User: How does a nanobody grip a site that mixes charged side chains with oily ones? The target is a flowering-plant dynein light chain.

Target sequence: MLEGKAVVGETDMLEAMQRHALRLAGEALDLFDVTQSTDVAHFIKKEFDRSYGGGWQCIVGTDFGSFVTHQCGCFIYFGIGSLAILLFRGNTKS

Starting nanobody: DVQLVESGGGLVQPGGSLRLSCAASGDISGVVAYGWYRQAPGKQRELVATIFRDGGTDYADSVKGRFTISRDNAKNTVYLQMNSLRPEDTAVYYCNAVTTDDDGRPYEYWGQGTLVTVSS

Here is the predicted structure of the unmutated complex.
Amino acid sequence: MLEGKAVVGETDMLEAMQRHALRLAGEALDLFDVTQSTDVAHFIKKEFDRSYGGGWQCIVGTDFGSFVTHQCGCFIYFGIGSLAILLFRGNTKS
Amino acid sequence: DVQLVESGGGLVQPGGSLRLSCAASGDISGVVAYGWYRQAPGKQRELVATIFRDGGTDYADSVKGRFTISRDNAKNTVYLQMNSLRPEDTAVYYCNAVTTDDDGRPYEYWGQGTLVTVSS
Repeated sequence: MLEGKAVVGETDMLEAMQRHALRLAGEALDLFDVTQSTDVAHFIKKEFDRSYGGGWQCIVGTDFGSFVTHQCGCFIYFGIGSLAILLFRGNTKS
Repeated sequence: DVQLVESGGGLVQPGGSLRLSCAASGDISGVVAYGWYRQAPGKQRELVATIFRDGGTDYADSVKGRFTISRDNAKNTVYLQMNSLRPEDTAVYYCNAVTTDDDGRPYEYWGQGTLVTVSS
């Protein structure tokens, strides 16, 4: 059980949304091994789409750089165990 | 818009219990999470408990095992059951709701707060 090892890095999310993302990451790691990074990402993204509307993107890895354009209040970068997780929603085209 | 009204605060002895209520009204069909926050004098506000639309809950470590968040959808009311209260739980407790607008941008709404004092 990898509970309680999450550390928030950079975010503009409301605090409840941050806790939601961290809880989902913990749940994903109860279901998937850390090497199943795409399954972890899909689990988190799917629930955020369900809860907050579609268009969420999630990237899971151990060492990556990123810079994204995102909707205000819709960005979090955090670590859990050995994984780094980026979760955001991009700006809508229209 | 969402309106939140807290009640149930008061004075209680250490080891005692209180139940806080938060009545929600307005455009609440879009609320994705309700939460309880607290702020002690001279301290930063902290998130205590959250209940999500899917029924999932989350708690601060300092209250885990002692506090329980729940809701009654028929009454549009969120509860915080606080057991085994300690002097360090003394704070103003605020109800919070998270919604999204039509463009998906998240918003927060806050209640006025209810004071909980734990003292002998």

Expert: The site spans helices and loops where arginines lie near leucine, methionine and tyrosine, so a binder must cover nonpolar surface without stranding charges away from water. Every structure and binding outcome here is predicted, not measured. Numbering runs sequentially along each chain, not by an antibody scheme. Edits are always to the binder, and each candidate is compared with the parent sequence, the best design so far.

User: Take tryptophan in place of Thr50 and glutamine in place of Asp58 in CDR2, with phenylalanine in place of Pro106 in CDR3.

Expert: Thr50 grazes target Ala16 and Arg19, Asp58 forms a salt bridge with that arginine, and Pro106 rests on target Met17, Gly73 and Cys74. This candidate is a far poorer predicted binder. It has no reliable placement on the target, and no single edit can be blamed.

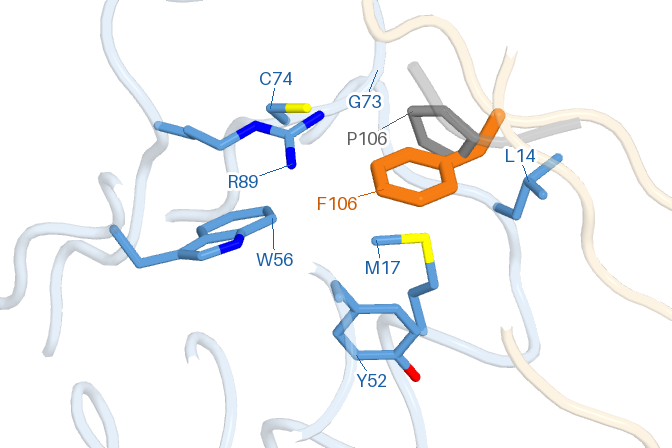
Phenylalanine in place of Pro106 near target Met17 and Cys74, with the old side chain gray, the new one orange and target residues blue. Only one of the repeated predictions is pictured each time, with dashes for its possible hydrogen bonds; the discussion ignores those that don't recur across predictions.

User: What about tyrosine in place of Pro106, alone?

Expert: Replacing the proline against target Met17, Gly73 and Cys74 is expected to hurt greatly. Tyrosine reaches target Leu14 and Tyr52 but leaves Gly73, and binder Asp58 stops packing against target Arg19. Proline's compact ring and constrained backbone probably suit this spot better.

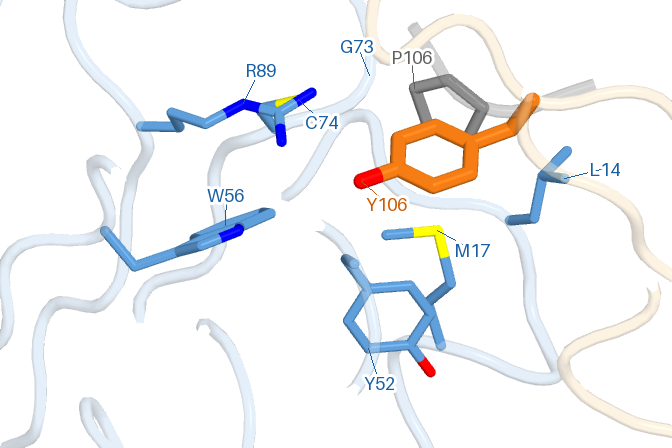
Tyrosine in place of Pro106, near target Leu14, Met17, Tyr52 and Cys74.

User: And isoleucine in place of Val32, phenylalanine in place of Pro106 and glutamine in place of Glu108?

Expert: Besides the proline's patch, these involve target Ser51 and Tyr52, under CDR1's Val32, and target Leu14, under CDR3's Glu108. The result is a poorer predicted binder. Contacts with target Ser51 and Gly73 disappear, and binder Asp54 switches from target Arg23 to Arg50. Losing proline plausibly contributes.

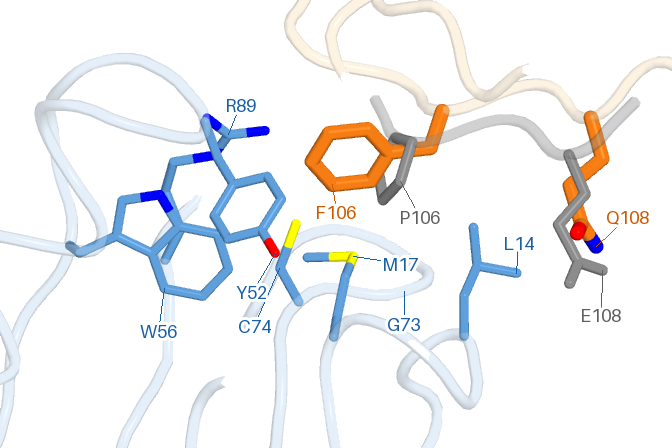
Phenylalanine in place of Pro106 and glutamine in place of Glu108, near target Leu14 and Met17.

User: What does asparagine in place of Phe52 do?

Expert: This CDR2 ring lies against target His20 and Arg23. The edit is expected to hurt badly, and no dependable complex emerges. A small polar amide probably cannot replace the ring's broad contact with the helix.

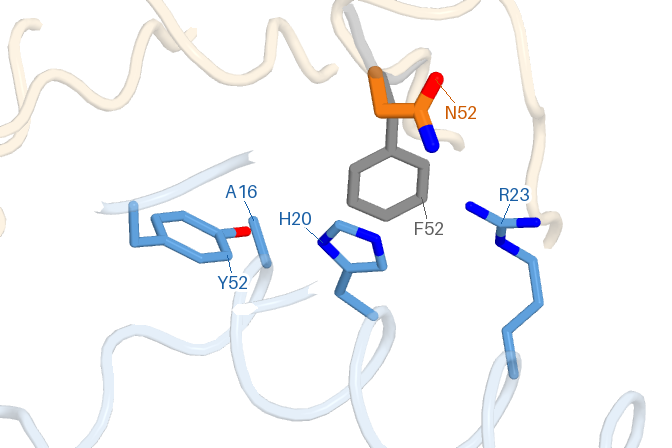
Asparagine in place of Phe52, overlaid on the parent's pose near target His20 and Arg23.

User: How about leucine in place of Tyr107?

Expert: Tyr107, in CDR3, only brushes target Leu14. The candidate is a better predicted binder and becomes the parent sequence. Leucine's own contact is just as light, but neighboring Pro106 now meets target Leu14, while framework Leu47 loses its packing with target Arg19. The benefit may come from how the loop settles.

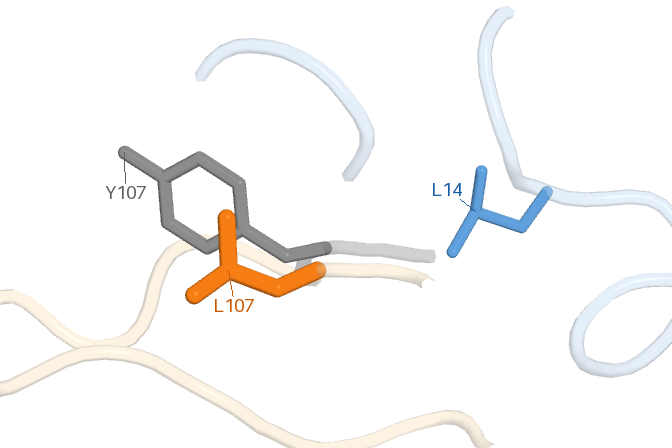
Leucine in place of Tyr107, beside target Leu14.

User: Consider serine in place of Thr57, alanine in place of Gly104 and phenylalanine in place of Leu107.

Expert: Thr57 in CDR2 skims target Arg23, Leu107 skims target Leu14, and the backbone of CDR3's Gly104 hydrogen-bonds to target Arg89. Together the edits are expected to hurt severely. The light contacts persist, but that bond is gone. Glycine may permit a backbone shape that alanine resists, though its effect is not isolated.

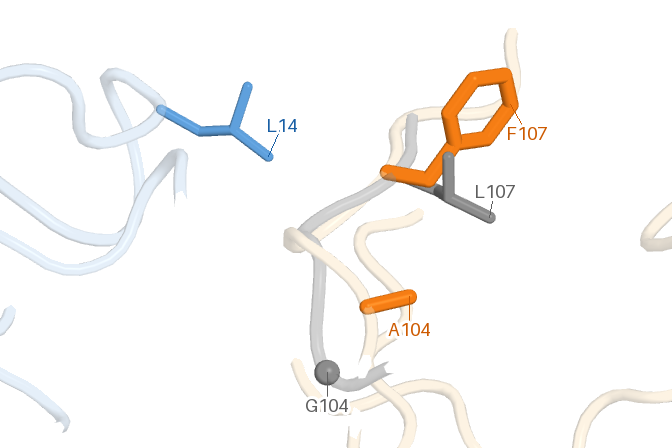
Alanine in place of Gly104 and phenylalanine in place of Leu107, with target Leu14 and the old binder overlaid on the new pose.

User: And leucine in place of Pro106?

Expert: Proline now sits against target Leu14, Met17 and Cys74. Leucine makes a much poorer predicted binder. It keeps only Met17, the pose shifts, and binder Arg53 loses a hydrogen bond to the backbone of target Ser51. Being nonpolar is apparently not enough here.

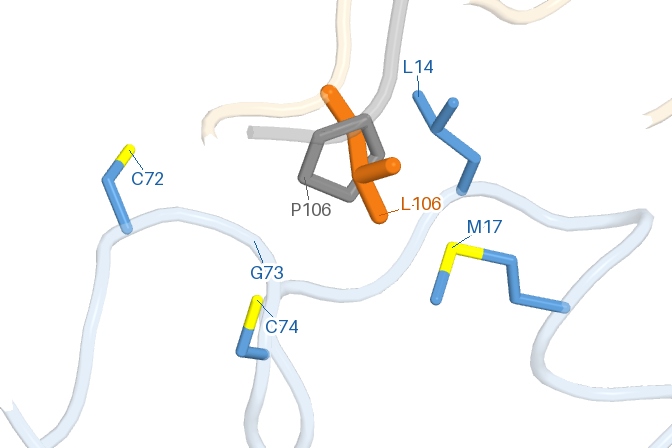
Leucine in place of Pro106, near target Leu14, Met17 and Cys74.

User: What of asparagine in place of Gly56, tyrosine in place of Asp58 and alanine in place of Thr100?

Expert: Gly56 in CDR2 lies just within reach of target Arg23, Asp58 pairs with target Arg19, and Thr100 in CDR3 leans on target Tyr52. This is a far poorer predicted binder, with no trustworthy pose. Removing a charge while trimming a packing side chain may be responsible.

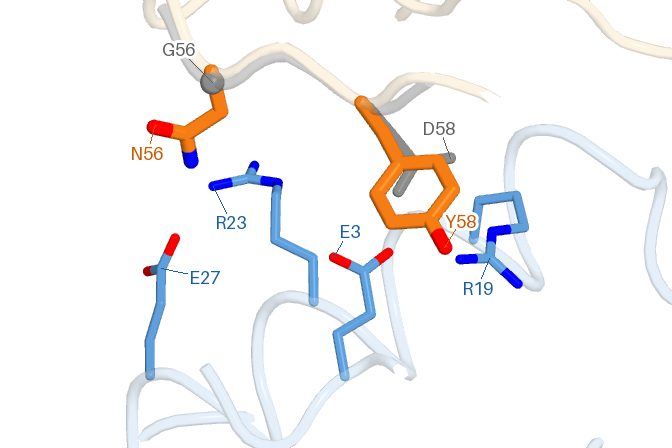
Tyrosine in place of Asp58 and asparagine in place of Gly56, overlaid on the parent's pose near target Arg19 and Arg23.

User: Take serine in place of Gly30, leucine in place of Ala33 and aspartate in place of Gly56.

Expert: Gly30 and Ala33, in CDR1, make no consistent contact, and Gly56 grazes target Arg23. The combination is expected to help, and all three edits enter the parent sequence. Leu33 covers target Ala16 and Tyr52, Asp56 and Asp58 form salt bridges with target Arg23, and Ser30 stays unengaged. Added nonpolar burial and charge pairing probably outweigh lost contacts, including those with target Ser51.

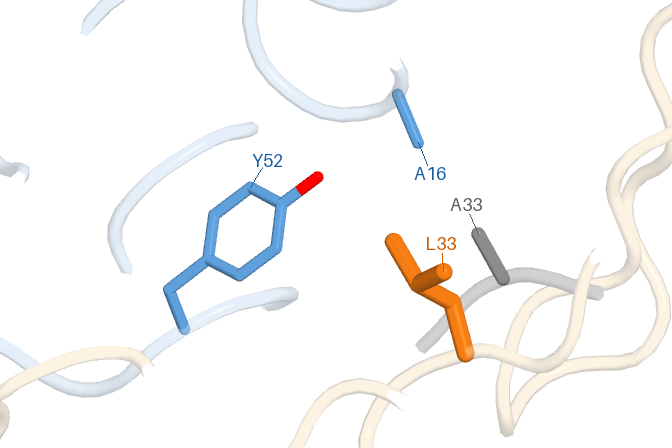
Leucine in place of Ala33, near target Ala16 and Tyr52.

User: What happens with aspartate in place of Arg105?

Expert: This CDR3 arginine lies along target Gln71 and Cys72. The edit is expected to hurt greatly. Aspartate hardly reaches either, suggesting that length matters, although the reversed charge could also contribute.

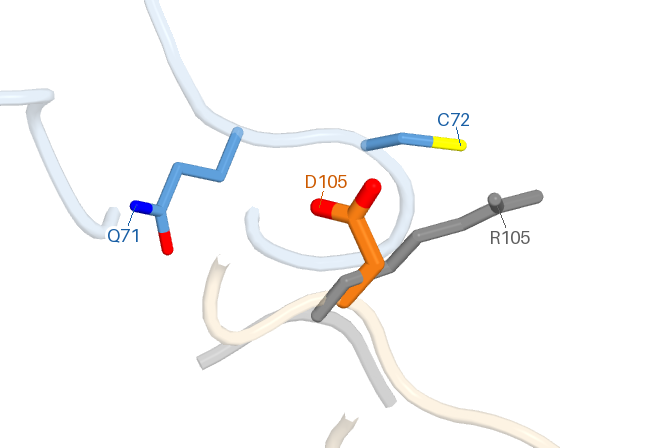
Aspartate in place of Arg105, beside target Gln71 and Cys72.

User: And methionine in place of Thr50?

Expert: Threonine has only a glancing contact with target Ala16. Predicted binding is about the same, so the parent sequence stays. Methionine meets target Ala16, Arg19 and His20, but binder Leu33 and Leu47 give up some packing, so gains and losses may cancel.

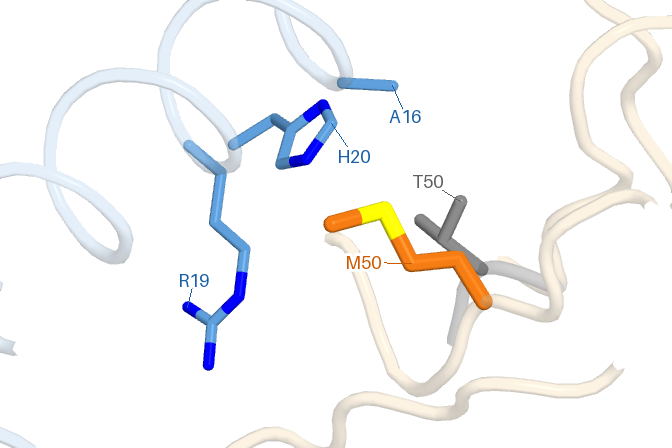
Methionine in place of Thr50, near target Ala16, Arg19 and His20.

User: What about isoleucine in place of Thr100?

Expert: In this parent, threonine only brushes target Tyr52. Isoleucine gives a better predicted binder and is carried forward. It presses against the tyrosine, probably because it keeps threonine's branched shape while offering more nonpolar surface.

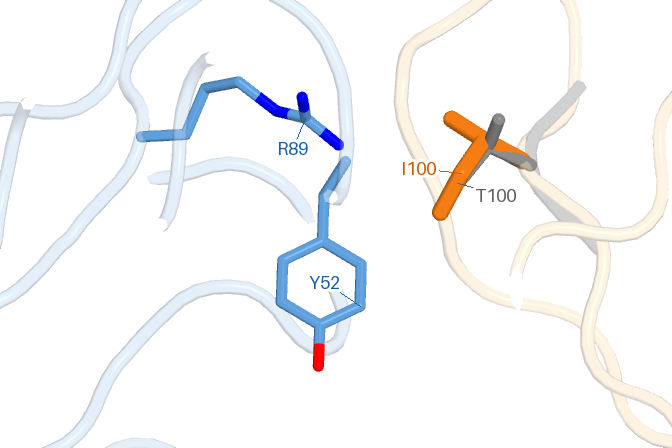
Isoleucine in place of Thr100, with target Tyr52 and Arg89.

User: How does glutamine in place of Tyr59 fare?

Expert: This CDR2 tyrosine sits at the fringe of target Arg19. The edit is expected to make little difference and is not kept. Glutamine is equally peripheral, so the side chain probably contributes little.

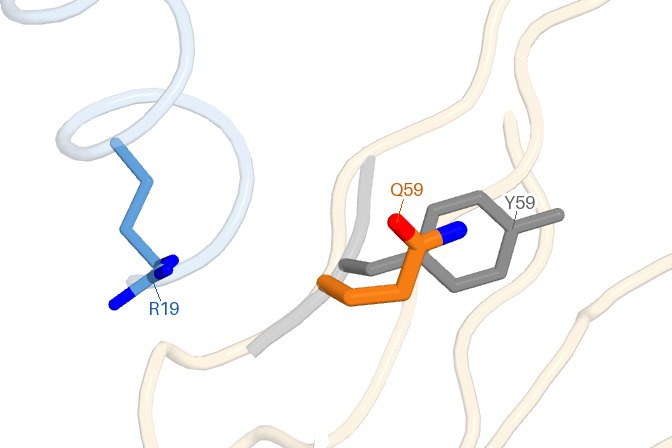
Glutamine in place of Tyr59, near target Arg19.

User: Consider leucine in place of Val32, tryptophan in place of Asp54 and tyrosine in place of Asp102.

Expert: Val32 contacts target Tyr52, CDR2's Asp54 pairs with target Arg50, and CDR3's Asp102 skims target Thr92. The candidate is a poorer predicted binder. Leu32 keeps its contact, Trp54 lies against target Arg50, and Tyr102 finds no lasting partner. Binder Asp56 abandons target Arg23 for Arg50, and Ile100 loses target Tyr52; either disruption could matter.

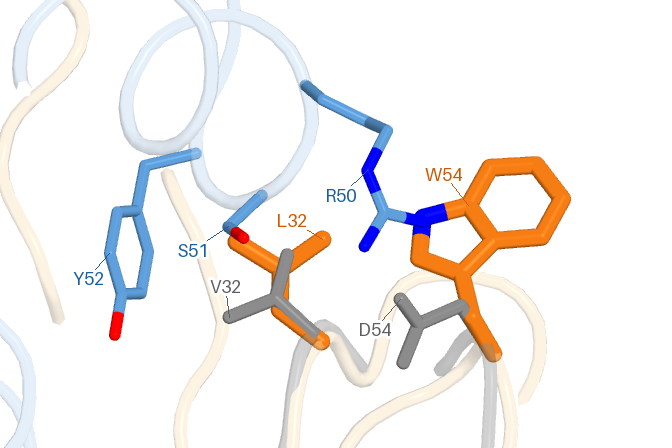
Leucine in place of Val32 and tryptophan in place of Asp54, near target Arg50, Ser51 and Tyr52.

User: And proline in place of Asp103?

Expert: This CDR3 residue makes a backbone hydrogen bond with target Gln71. Predicted binding is essentially unchanged, and aspartate stays. The bond survives with proline, suggesting that it does not depend on the side chain.

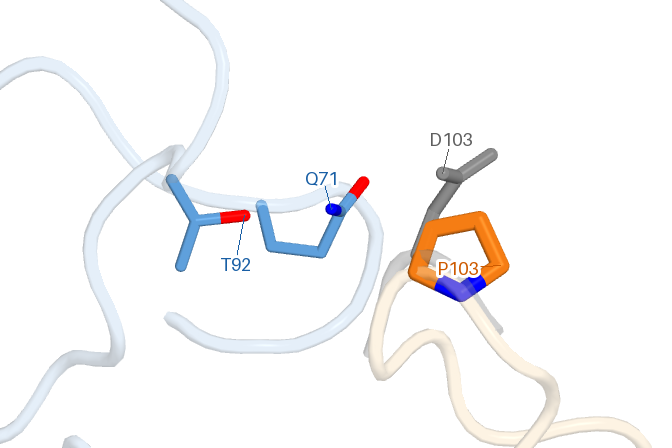
Proline in place of Asp103, near target Gln71 and Thr92.

User: What about glutamine in place of Asp58, alone?

Expert: By now Asp58 only grazes target Arg19 and Arg23. The candidate is a comparable predicted binder and is not adopted. Glutamine lies against both arginines and hydrogen-bonds to target Glu3, Arg23 and the Arg19 backbone. These contacts do not explain the lack of gain; perhaps they merely replace bonds to water.

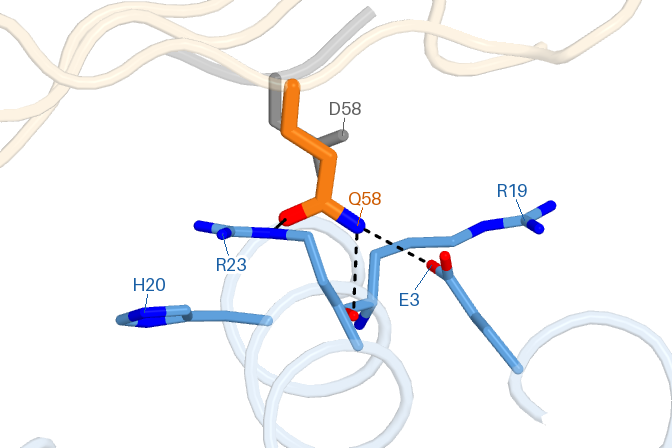
Glutamine in place of Asp58, near target Glu3, Arg19 and Arg23.

User: Take methionine in place of Leu33, phenylalanine in place of Gly104 and leucine in place of Pro106.

Expert: Leu33 spans target Ala16 and Tyr52, Gly104 bonds to target Arg89, and Pro106 nestles among target Leu14, Met17, Gly73 and Cys74. The set is expected to hurt. Met33 retains only target Ala16, Leu106 only target Met17, and Phe104 trades the hydrogen bond for packing. Backbone bonds from binder Leu47 and Asp103 also vanish, suggesting a widely loosened fit.

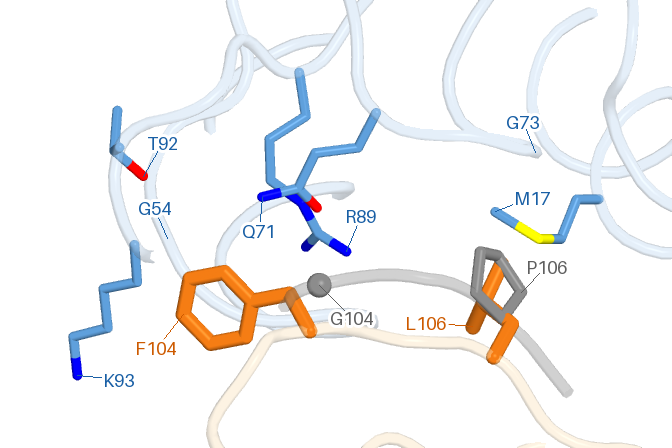
Leucine in place of Pro106 and phenylalanine in place of Gly104, near target Met17, Gln71 and Arg89.

User: And glycine in place of Leu33?

Expert: Removing the side chain that spans target Ala16 and Tyr52 yields a far poorer predicted binder. Glycine makes no stable contact, and binder Leu47 loses its backbone hydrogen bond with target Arg19. This suggests that leucine's bulk matters in its own right.

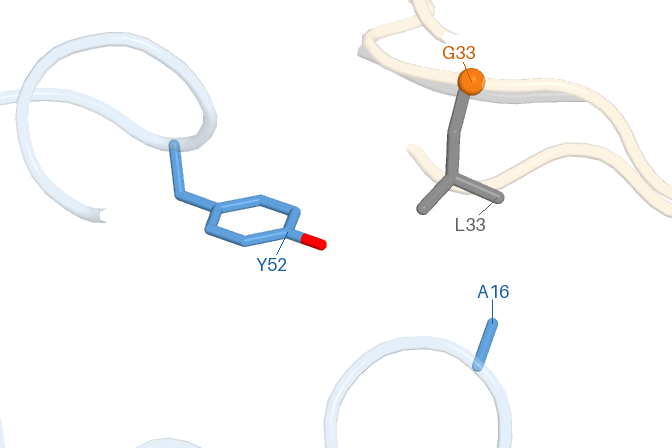
Glycine in place of Leu33, near target Ala16 and Tyr52.

User: Which design comes out best overall?

Expert: The one with serine in place of Gly30, leucine in place of Ala33, aspartate in place of Gly56, isoleucine in place of Thr100 and leucine in place of Tyr107. It is a far better predicted binder than the start, with a confidently modelled interface.

Final sequence: DVQLVESGGGLVQPGGSLRLSCAASGDISSVVLYGWYRQAPGKQRELVATIFRDGDTDYADSVKGRFTISRDNAKNTVYLQMNSLRPEDTAVYYCNAVTIDDDGRPLEYWGQGTLVTVSS

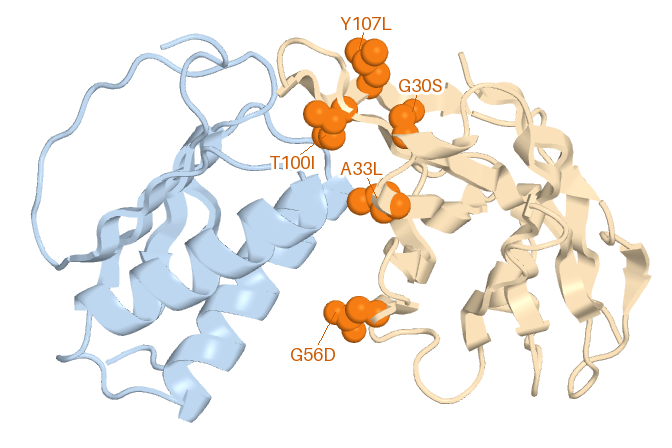
The whole final complex, with the target pale blue, the binder pale orange and side chains that differ from the start as orange spheres.

User: So what does this target want from a binder?

Expert: The predictions favor aliphatic side chains around target Tyr52, supplied by Val32, Leu33 and Ile100, with Leu33 also covering target Ala16. They favor an aromatic Phe52 against target His20, and the preferred model has Leu47 along the same helix and acidic Asp54 and Asp56 facing target Arg50 and Arg23.

In CDR3, they favor glycine at 104 for its backbone bond to target Arg89, a long arginine at 105, compact proline at 106 and leucine over tyrosine at 107, while Val98 and Glu108 cover target Leu14.

They argue against enlarging Pro106 or shrinking Leu33, Phe52 or Arg105. Extra contacts at binder positions 50 and 58 bring no predicted gain, so the favored edits add nonpolar packing while preserving the fit of these central residues.